# Fitting a nanobody to a mixed helical surface

How does one binder satisfy greasy side chains, polar amides and positive charges that sit side by side? That is the problem posed by a mostly helical site on a DUF2019 domain-containing protein from Afipia.

The target sequence: MSRRIELETASVEDLVALFADIAVKQNAALENIRSSEYNRLYGEMEEVAAQLKSREGDQRRALLPLYTHPNPTVRFKAAIATLALAPREARDVLQLIKDRKEYPIAMNASQMLRAVDEGRYIPT

The starting nanobody: QVQLVESGGGLVQAGGSLRLSCAASGSLSSLDFVGWYRQAPGKQRELVAAIDSDGITDYADSVKGRFTLSRDNAKNTVYLQMNSLKPEDTAVYYCNVNGPLLYWGQGTQVTVSS

In silico complex, binder last:
Amino acid sequence: MSRRIELETASVEDLVALFADIAVKQNAALENIRSSEYNRLYGEMEEVAAQLKSREGDQRRALLPLYTHPNPTVRFKAAIATLALAPREARDVLQLIKDRKEYPIAMNASQMLRAVDEGRYIPT
Amino acid sequence: QVQLVESGGGLVQAGGSLRLSCAASGSLSSLDFVGWYRQAPGKQRELVAAIDSDGITDYADSVKGRFTLSRDNAKNTVYLQMNSLKPEDTAVYYCNVNGPLLYWGQGTQVTVSS
């Protein structure tokens, strides 16, 4: 069965679970310096996020409960994916990752905060 | 795809200087930051210095005041000036681009003799 077909038929709840699973694996790849794995997983996450965005009402909103996930990379990726939908709340998630010094992803959170605040990144 | 080419490594006496270059092929986005990491034998790879697209720098405490990172956005190149080198700075130095995607160079050896 095609991966695209599986995403198109998956429930919003299953897509959110898959999003979190991919982010956990990206965290492990980041910690273990496996850049090709990290980059492949980025593509898979983009597909899941695009599927959620295409659902009526932009179902990326279903990612908001991930803001409190114990894995900081899950919280980071959920915040990035929802910056256009919940800009203040997503920004607060990024700020907290930075303030708690949750490395290595805290570097990415600090950079994204500067990019958003300076207008270098416009969420869509 | 981004490819990273490091240069400038080598053997130098303690107290000496080296300048590392990292040239990125392809376009870097405003979300990318460029960093130098180093890995000594038997140790974990550690961040040395990083610079974002606006030129804001961050340094490891162990290199502050001795190393200077600069960026030429027109050339997609980042430079690490290493002064007052110590034997403890001996490592393979890796250039890294971090953003939506993650890229590493192949590394350049820096050896500081006493």

All structures and binding effects here are computed, not measured. Numbering is sequential along each chain, without an antibody scheme.

Initially, the binder's CDR1 loop lies against target M107, N108, Q111, M112 and Y121. CDR2 faces target R114 and R120, while CDR3 reaches target S35, Y38, N39 and Y42. Each mutant is built on the current lead, the best design so far.

## L31F/D32S/F33V

Which is predicted to bind more tightly, L31F/D32S/F33V or the starting design? The mutant.

In CDR1, F31 keeps leucine's contacts with target M112 and Y121 and adds A115. The smaller V33 still meets target M107 and N108 but leaves Q111, which now hydrogen-bonds to the backbones of binder F31 and S32. The old D32 only grazed it. Redistributing bulk may seat the loop better, though no single mutation can take the credit. All three carry forward.

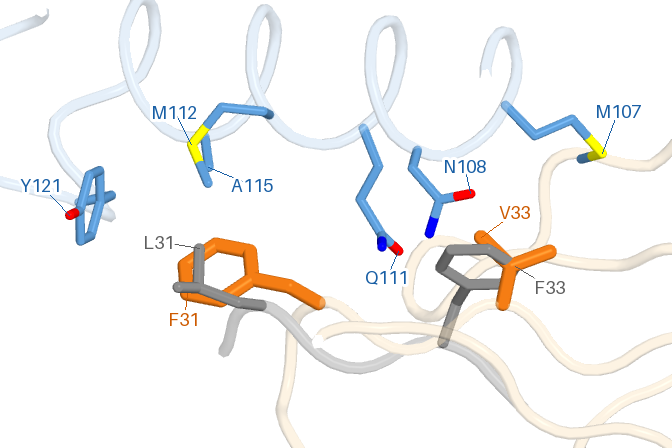
L31F and F33V, with old side chains in gray, new ones in orange and target residues, including M107, Q111, M112 and Y121, in blue. Dashes in these pictures mark polar contacts in a single prediction; the discussion ignores those that don't recur across predictions.

## D52N/N98S

Would D52N/N98S strengthen binding? No, it is predicted to weaken greatly.

In CDR2, D52 forms a salt bridge with target R114, whereas neutral N52 ends up against target I33 in a shifted pose. In CDR3, S98 still hydrogen-bonds to target N108 and adds P104, but binder F31 loses target Q111, M112 and A115. The missing charge may have helped orient the binder.

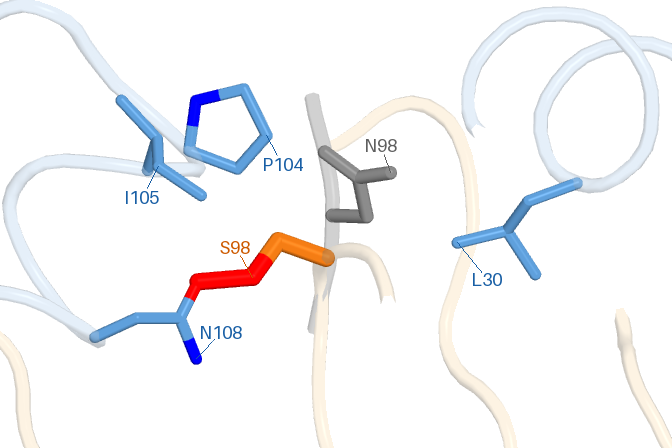
N98S near target L30, P104 and N108, with the old binder laid onto the new pose.

## V34T/S53G/L102F

Is binding impaired by V34T/S53G/L102F? Yes, severely, in the prediction.

CDR1 position 34 has no steady target contact either way. In CDR2, G53 loses serine's hydrogen bonds to target Q111, while F102 in CDR3 keeps leucine's partners. Binder S32 also loses target Q111, and binder F31 leaves target M112. That region seems loosened, but the responsible mutation is unclear.

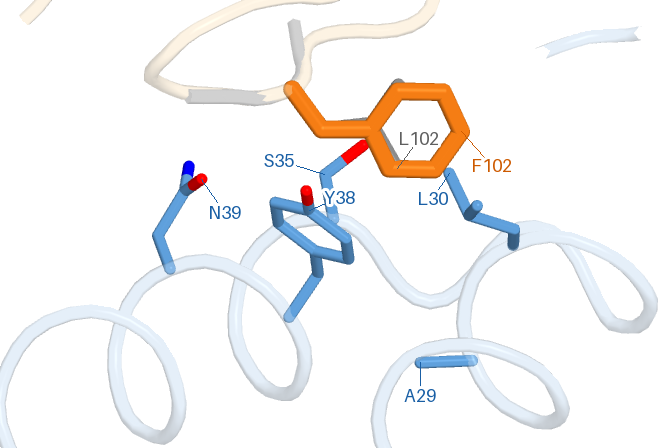
L102F beside target L30, S35, Y38 and N39.

## S30N/S53E/L102G

Between S30N/S53E/L102G and the current lead, which has the tighter modelled binding? The lead, by far.

The mutant has no reliable pose, so only the old contacts can guide us. In CDR1, S30 merely brushes target Q111, but binder S53 hydrogen-bonds to it, and L102 rests against target L30, S35 and Y38. Glycine has no side chain to replace that packing, one plausible cost.

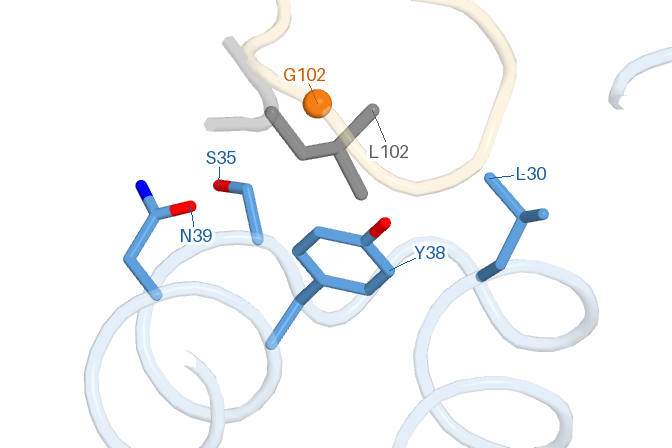
L102G laid onto the earlier design's pose, near target L30, S35, Y38 and N39.

## S53G/N98L

If the binder carried S53G/N98L, would it hold more tightly? Yes, predicted binding gets stronger.

In CDR3, L98 keeps asparagine's backbone hydrogen bond to target N108 and adds packing against L30, Y38, P104 and N108. A hydrocarbon side chain probably suits this largely nonpolar patch better than an amide. G53 gives up its hydroxyl but retains a backbone bond to target Q111. Both mutations join the lead.

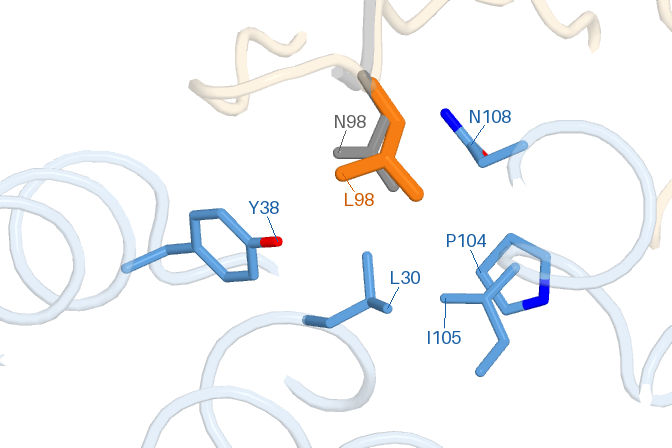
N98L among target L30, Y38, P104, I105 and N108.

## S29H/S30P

Does S29H/S30P impair binding? Not at all, computed binding improves.

The contacts do not explain this. Position 29 in CDR1 has no steady partner before or after, and P30 loses serine's backbone hydrogen bond to target Q111. Proline restricts the backbone and might favor a useful loop shape, but that is conjecture. Both mutations are kept.

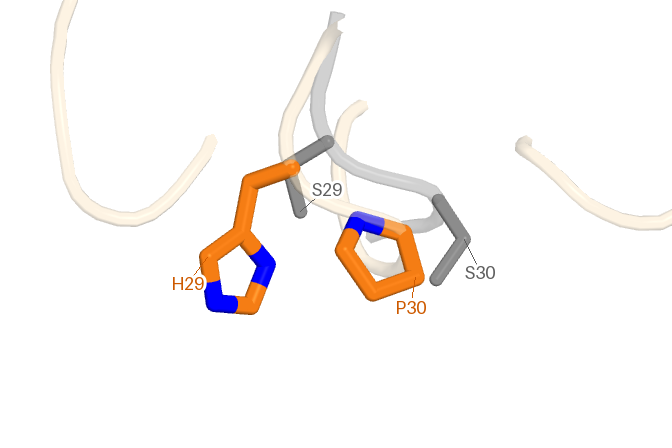
S30P and S29H, with no target residue close enough to be drawn.

## L101K/L102R

Compare L101K/L102R with the current lead: which should bind more tightly? The prediction favors the lead.

Both CDR3 positions keep their partners: K101 meets target N39 and Y42, and R102 lies along target L30, S35 and Y38, even adding a hydrogen bond to the L30 backbone. Partly burying these charges may cost more than that bond repays. Binder F31 also loses target Q111 and A115.

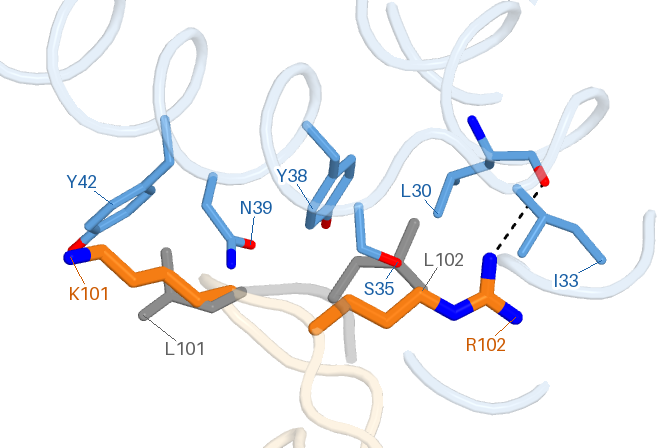
L102R and L101K near target L30, S35, Y38, N39 and Y42.

## G99I/L101I/Y103D

Would G99I/L101I/Y103D make binding stronger? No, it is expected to become much weaker.

In the lead's CDR3, G99 skims target Y38 and N108, L101 sits against target N39 and Y42, and binder Y103 grazes target S35 and N39. The mutant cannot be placed with confidence. Added branching and charge might distort the loop, particularly where a flexible glycine is replaced.

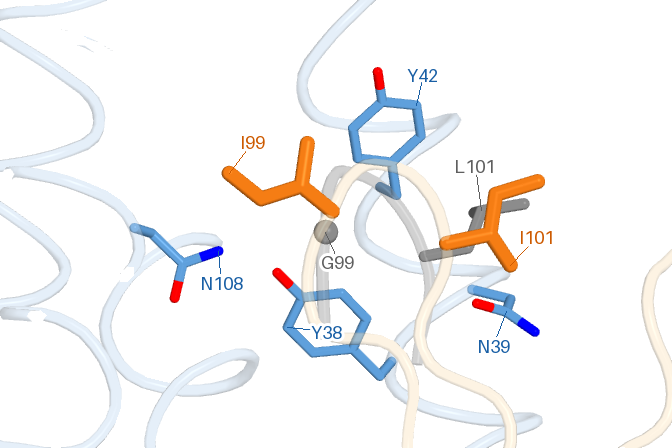
L101I and G99I with target Y38, N39, Y42 and N108.

## V33L/T57S

Is binding hurt by V33L/T57S? No, it is predicted to be preserved.

In CDR1, L33 keeps target M107 and trades N108 for P104. In CDR2, position 57 only brushes target M107 as either threonine or serine. These conservative swaps appear to exchange similar contacts, and the lead stays unchanged.

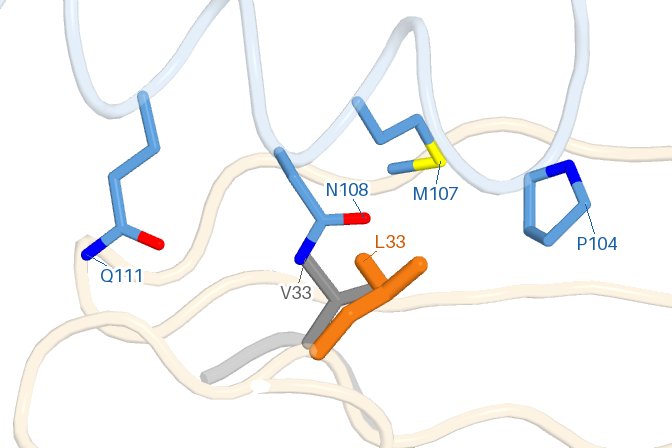
V33L beside target P104, M107, N108 and Q111.

## F31L/D52E/G99A

Which has the higher predicted affinity, F31L/D52E/G99A or the current lead? The lead, by a wide margin.

The longer E52 forms salt bridges with target R120 as well as R114, but the pose shifts. Of phenylalanine's target partners, L31 keeps only Y121, losing Q111, M112 and A115. A99 makes little contact, and neighboring binder L98 leaves target P104. The extra charge pairing apparently cannot offset the poorer fit.

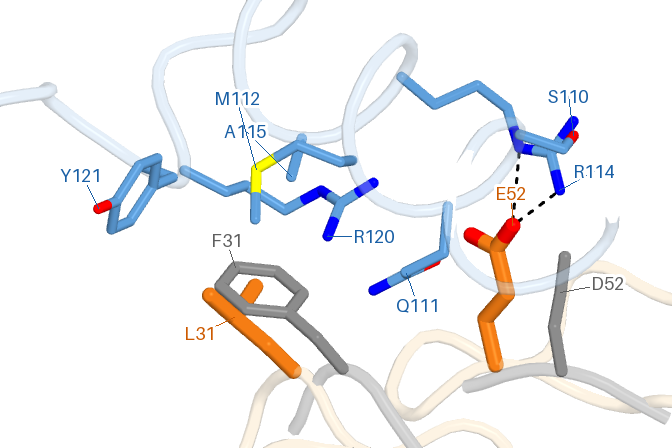
F31L and D52E near target Q111, M112, R114, R120 and Y121.

## F31Y/D52L

With F31Y/D52L, would the binder grip harder? No, modelled binding weakens.

Y31 moves away from target Q111, A115 and Y121 toward F76 and I80, and hydrogen-bonds to target K77. L52 lies against target Y103 and M107 but cannot form aspartate's salt bridge to R114. Either the relocated ring or the lost charge could be responsible.

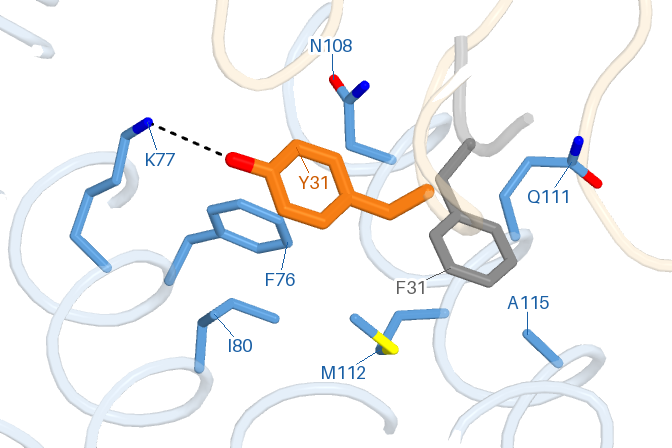
F31Y with target F76, K77, I80, N108 and M112.

## S32A/Y103F

Does S32A/Y103F damage binding? Yes, the predicted loss is large.

Each mutation removes a hydroxyl. Position 32 in CDR1 still grazes target Q111, and binder position 103 in CDR3 goes from brushing target S35 and N39 to brushing N39 alone. Such faint contacts leave the drop unexplained.

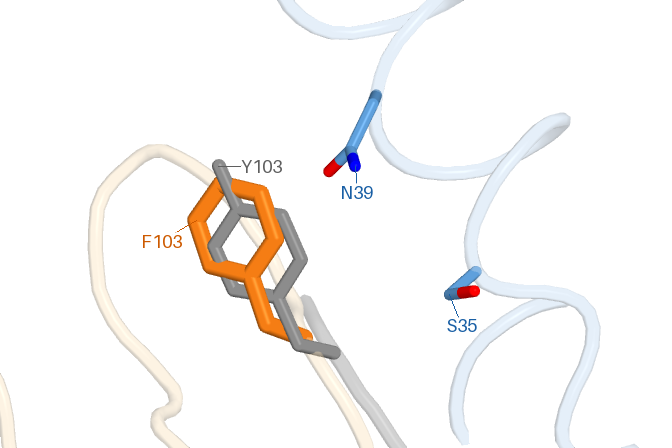
Binder Y103F near target S35 and N39.

## P30I/L101H

Set P30I/L101H against the current lead: which binds more tightly? Neither, as their predictions look equivalent.

In CDR1, I30 is as marginal to target Q111 as proline was. In CDR3, H101 takes over leucine's packing with target N39 and Y42, suggesting that a ring can serve here too. Neither mutation is kept.

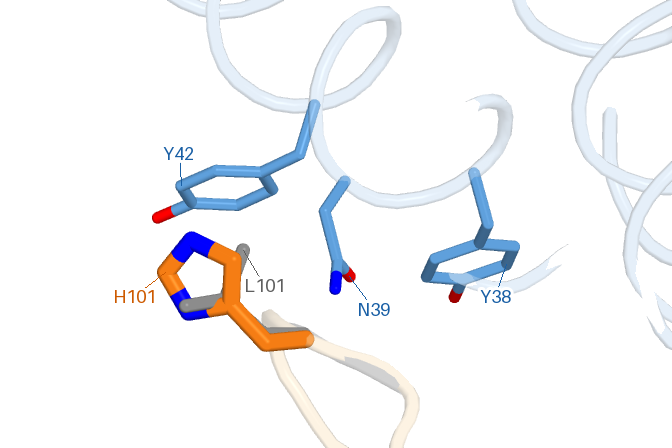
L101H beside target Y38, N39 and Y42.

## I56S/L101I

Would I56S/L101I tighten binding? No, computed binding falls sharply.

In CDR2, I56 lies against target R114, a contact the small, polar S56 loses. I101 retains target N39 and Y42, while binder F31 drifts from target Q111 and A115 toward F76. Uncovering the arginine may matter, although isoleucine's different branching at 101 could also contribute.

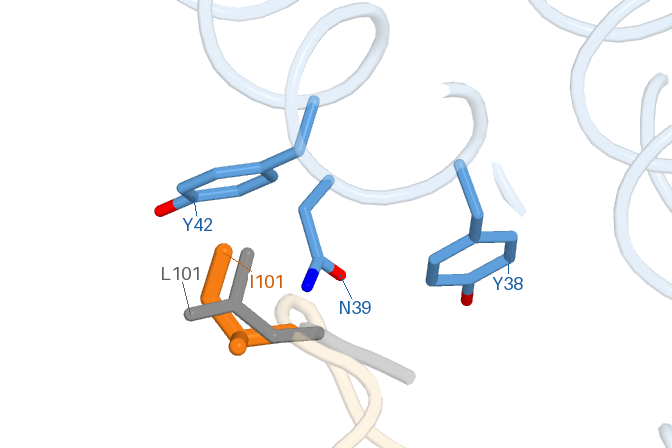
L101I beside target Y38, N39 and Y42.

## A50S/G99K

Is binding weakened by A50S/G99K? Yes, greatly, according to the prediction.

No trustworthy pose emerges. In the lead, A50 of CDR2 touches target M107, and G99 of CDR3 passes close to target Y38 and N108. A hydroxyl may suit the methionine poorly, and a long, charged lysine may not fit where glycine does.

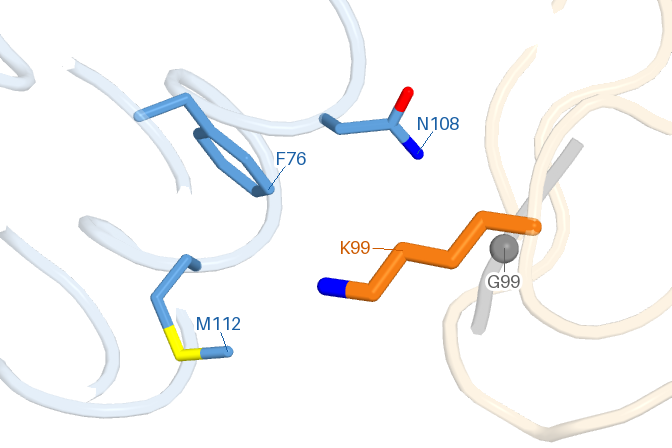
G99K with target F76, N108 and M112.

## F31L/L102F

Which is the tighter binder, F31L/L102F or the current lead? They are predicted to be about equal.

In CDR1, L31 keeps target Q111 and M112 but loses A115 and Y121. In CDR3, F102 retains leucine's contacts and adds target I33. A loss and a gain may cancel, or both may be minor. The lead stands.

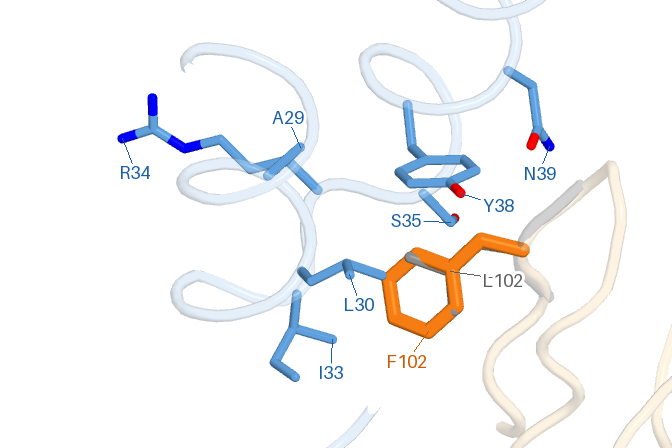
L102F among target L30, I33, S35, Y38 and N39.

## F31Y/V33L

If the binder carried F31Y/V33L, would binding improve? No, it is predicted to weaken.

Y31 again turns toward target F76, K77 and I80, while L33 adds target Q111 to valine's contacts. Salt bridges from binder D52 to target R114 and from binder D54 to target R120 disappear. Since V33L was tolerated alongside T57S, tyrosine is the likelier cause.

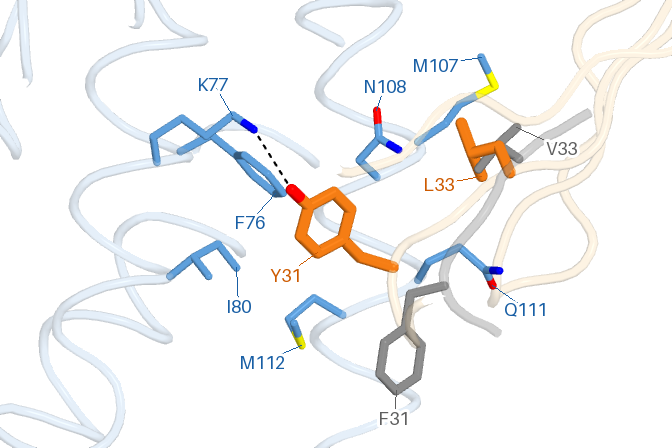
F31Y and V33L near target F76, K77, I80, M107 and Q111.

## What this target wants

The best design combines S29H/S30P/L31F/D32S/F33V/S53G/N98L. It is predicted to bind far better than the start, with a confidently modelled interface.

Its sequence: QVQLVESGGGLVQAGGSLRLSCAASGSLHPFSVVGWYRQAPGKQRELVAAIDGDGITDYADSVKGRFTLSRDNAKNTVYLQMNSLKPEDTAVYYCNVLGPLLYWGQGTQVTVSS

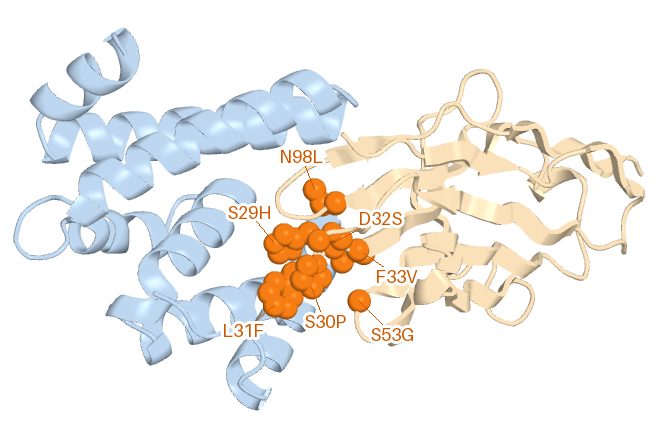
The final complex, with the target in pale blue, the binder in pale orange and side chains that differ from the start as orange spheres.

The predictions favor nonpolar packing across the site. Binder F31 covers target M112, A115 and Y121, while binder V33 and A50 meet target M107. In CDR3, L98 and L102 share target L30 and Y38, and P100 and L101 cover target Y42. Framework R45 and W104 rest on target I33. In some combinations, the binder tolerates leucine at 31 or 33, histidine at 101 and phenylalanine at 102.

The favored designs answer target Q111, N108 and N39 with backbone hydrogen bonds. They meet target R114 and R120 with binder aspartates at 52 and 54, with nonpolar I56 alongside.

Because mutations came in groups, the warnings are tentative. The predictions disfavor designs that replace binder D52 or G99, put tyrosine at 31, charge 101 and 102, or shrink 56 or 102. They also argue for keeping binder S32, V34 and Y103, which make little or no contact yet were changed in mutants that fared far worse.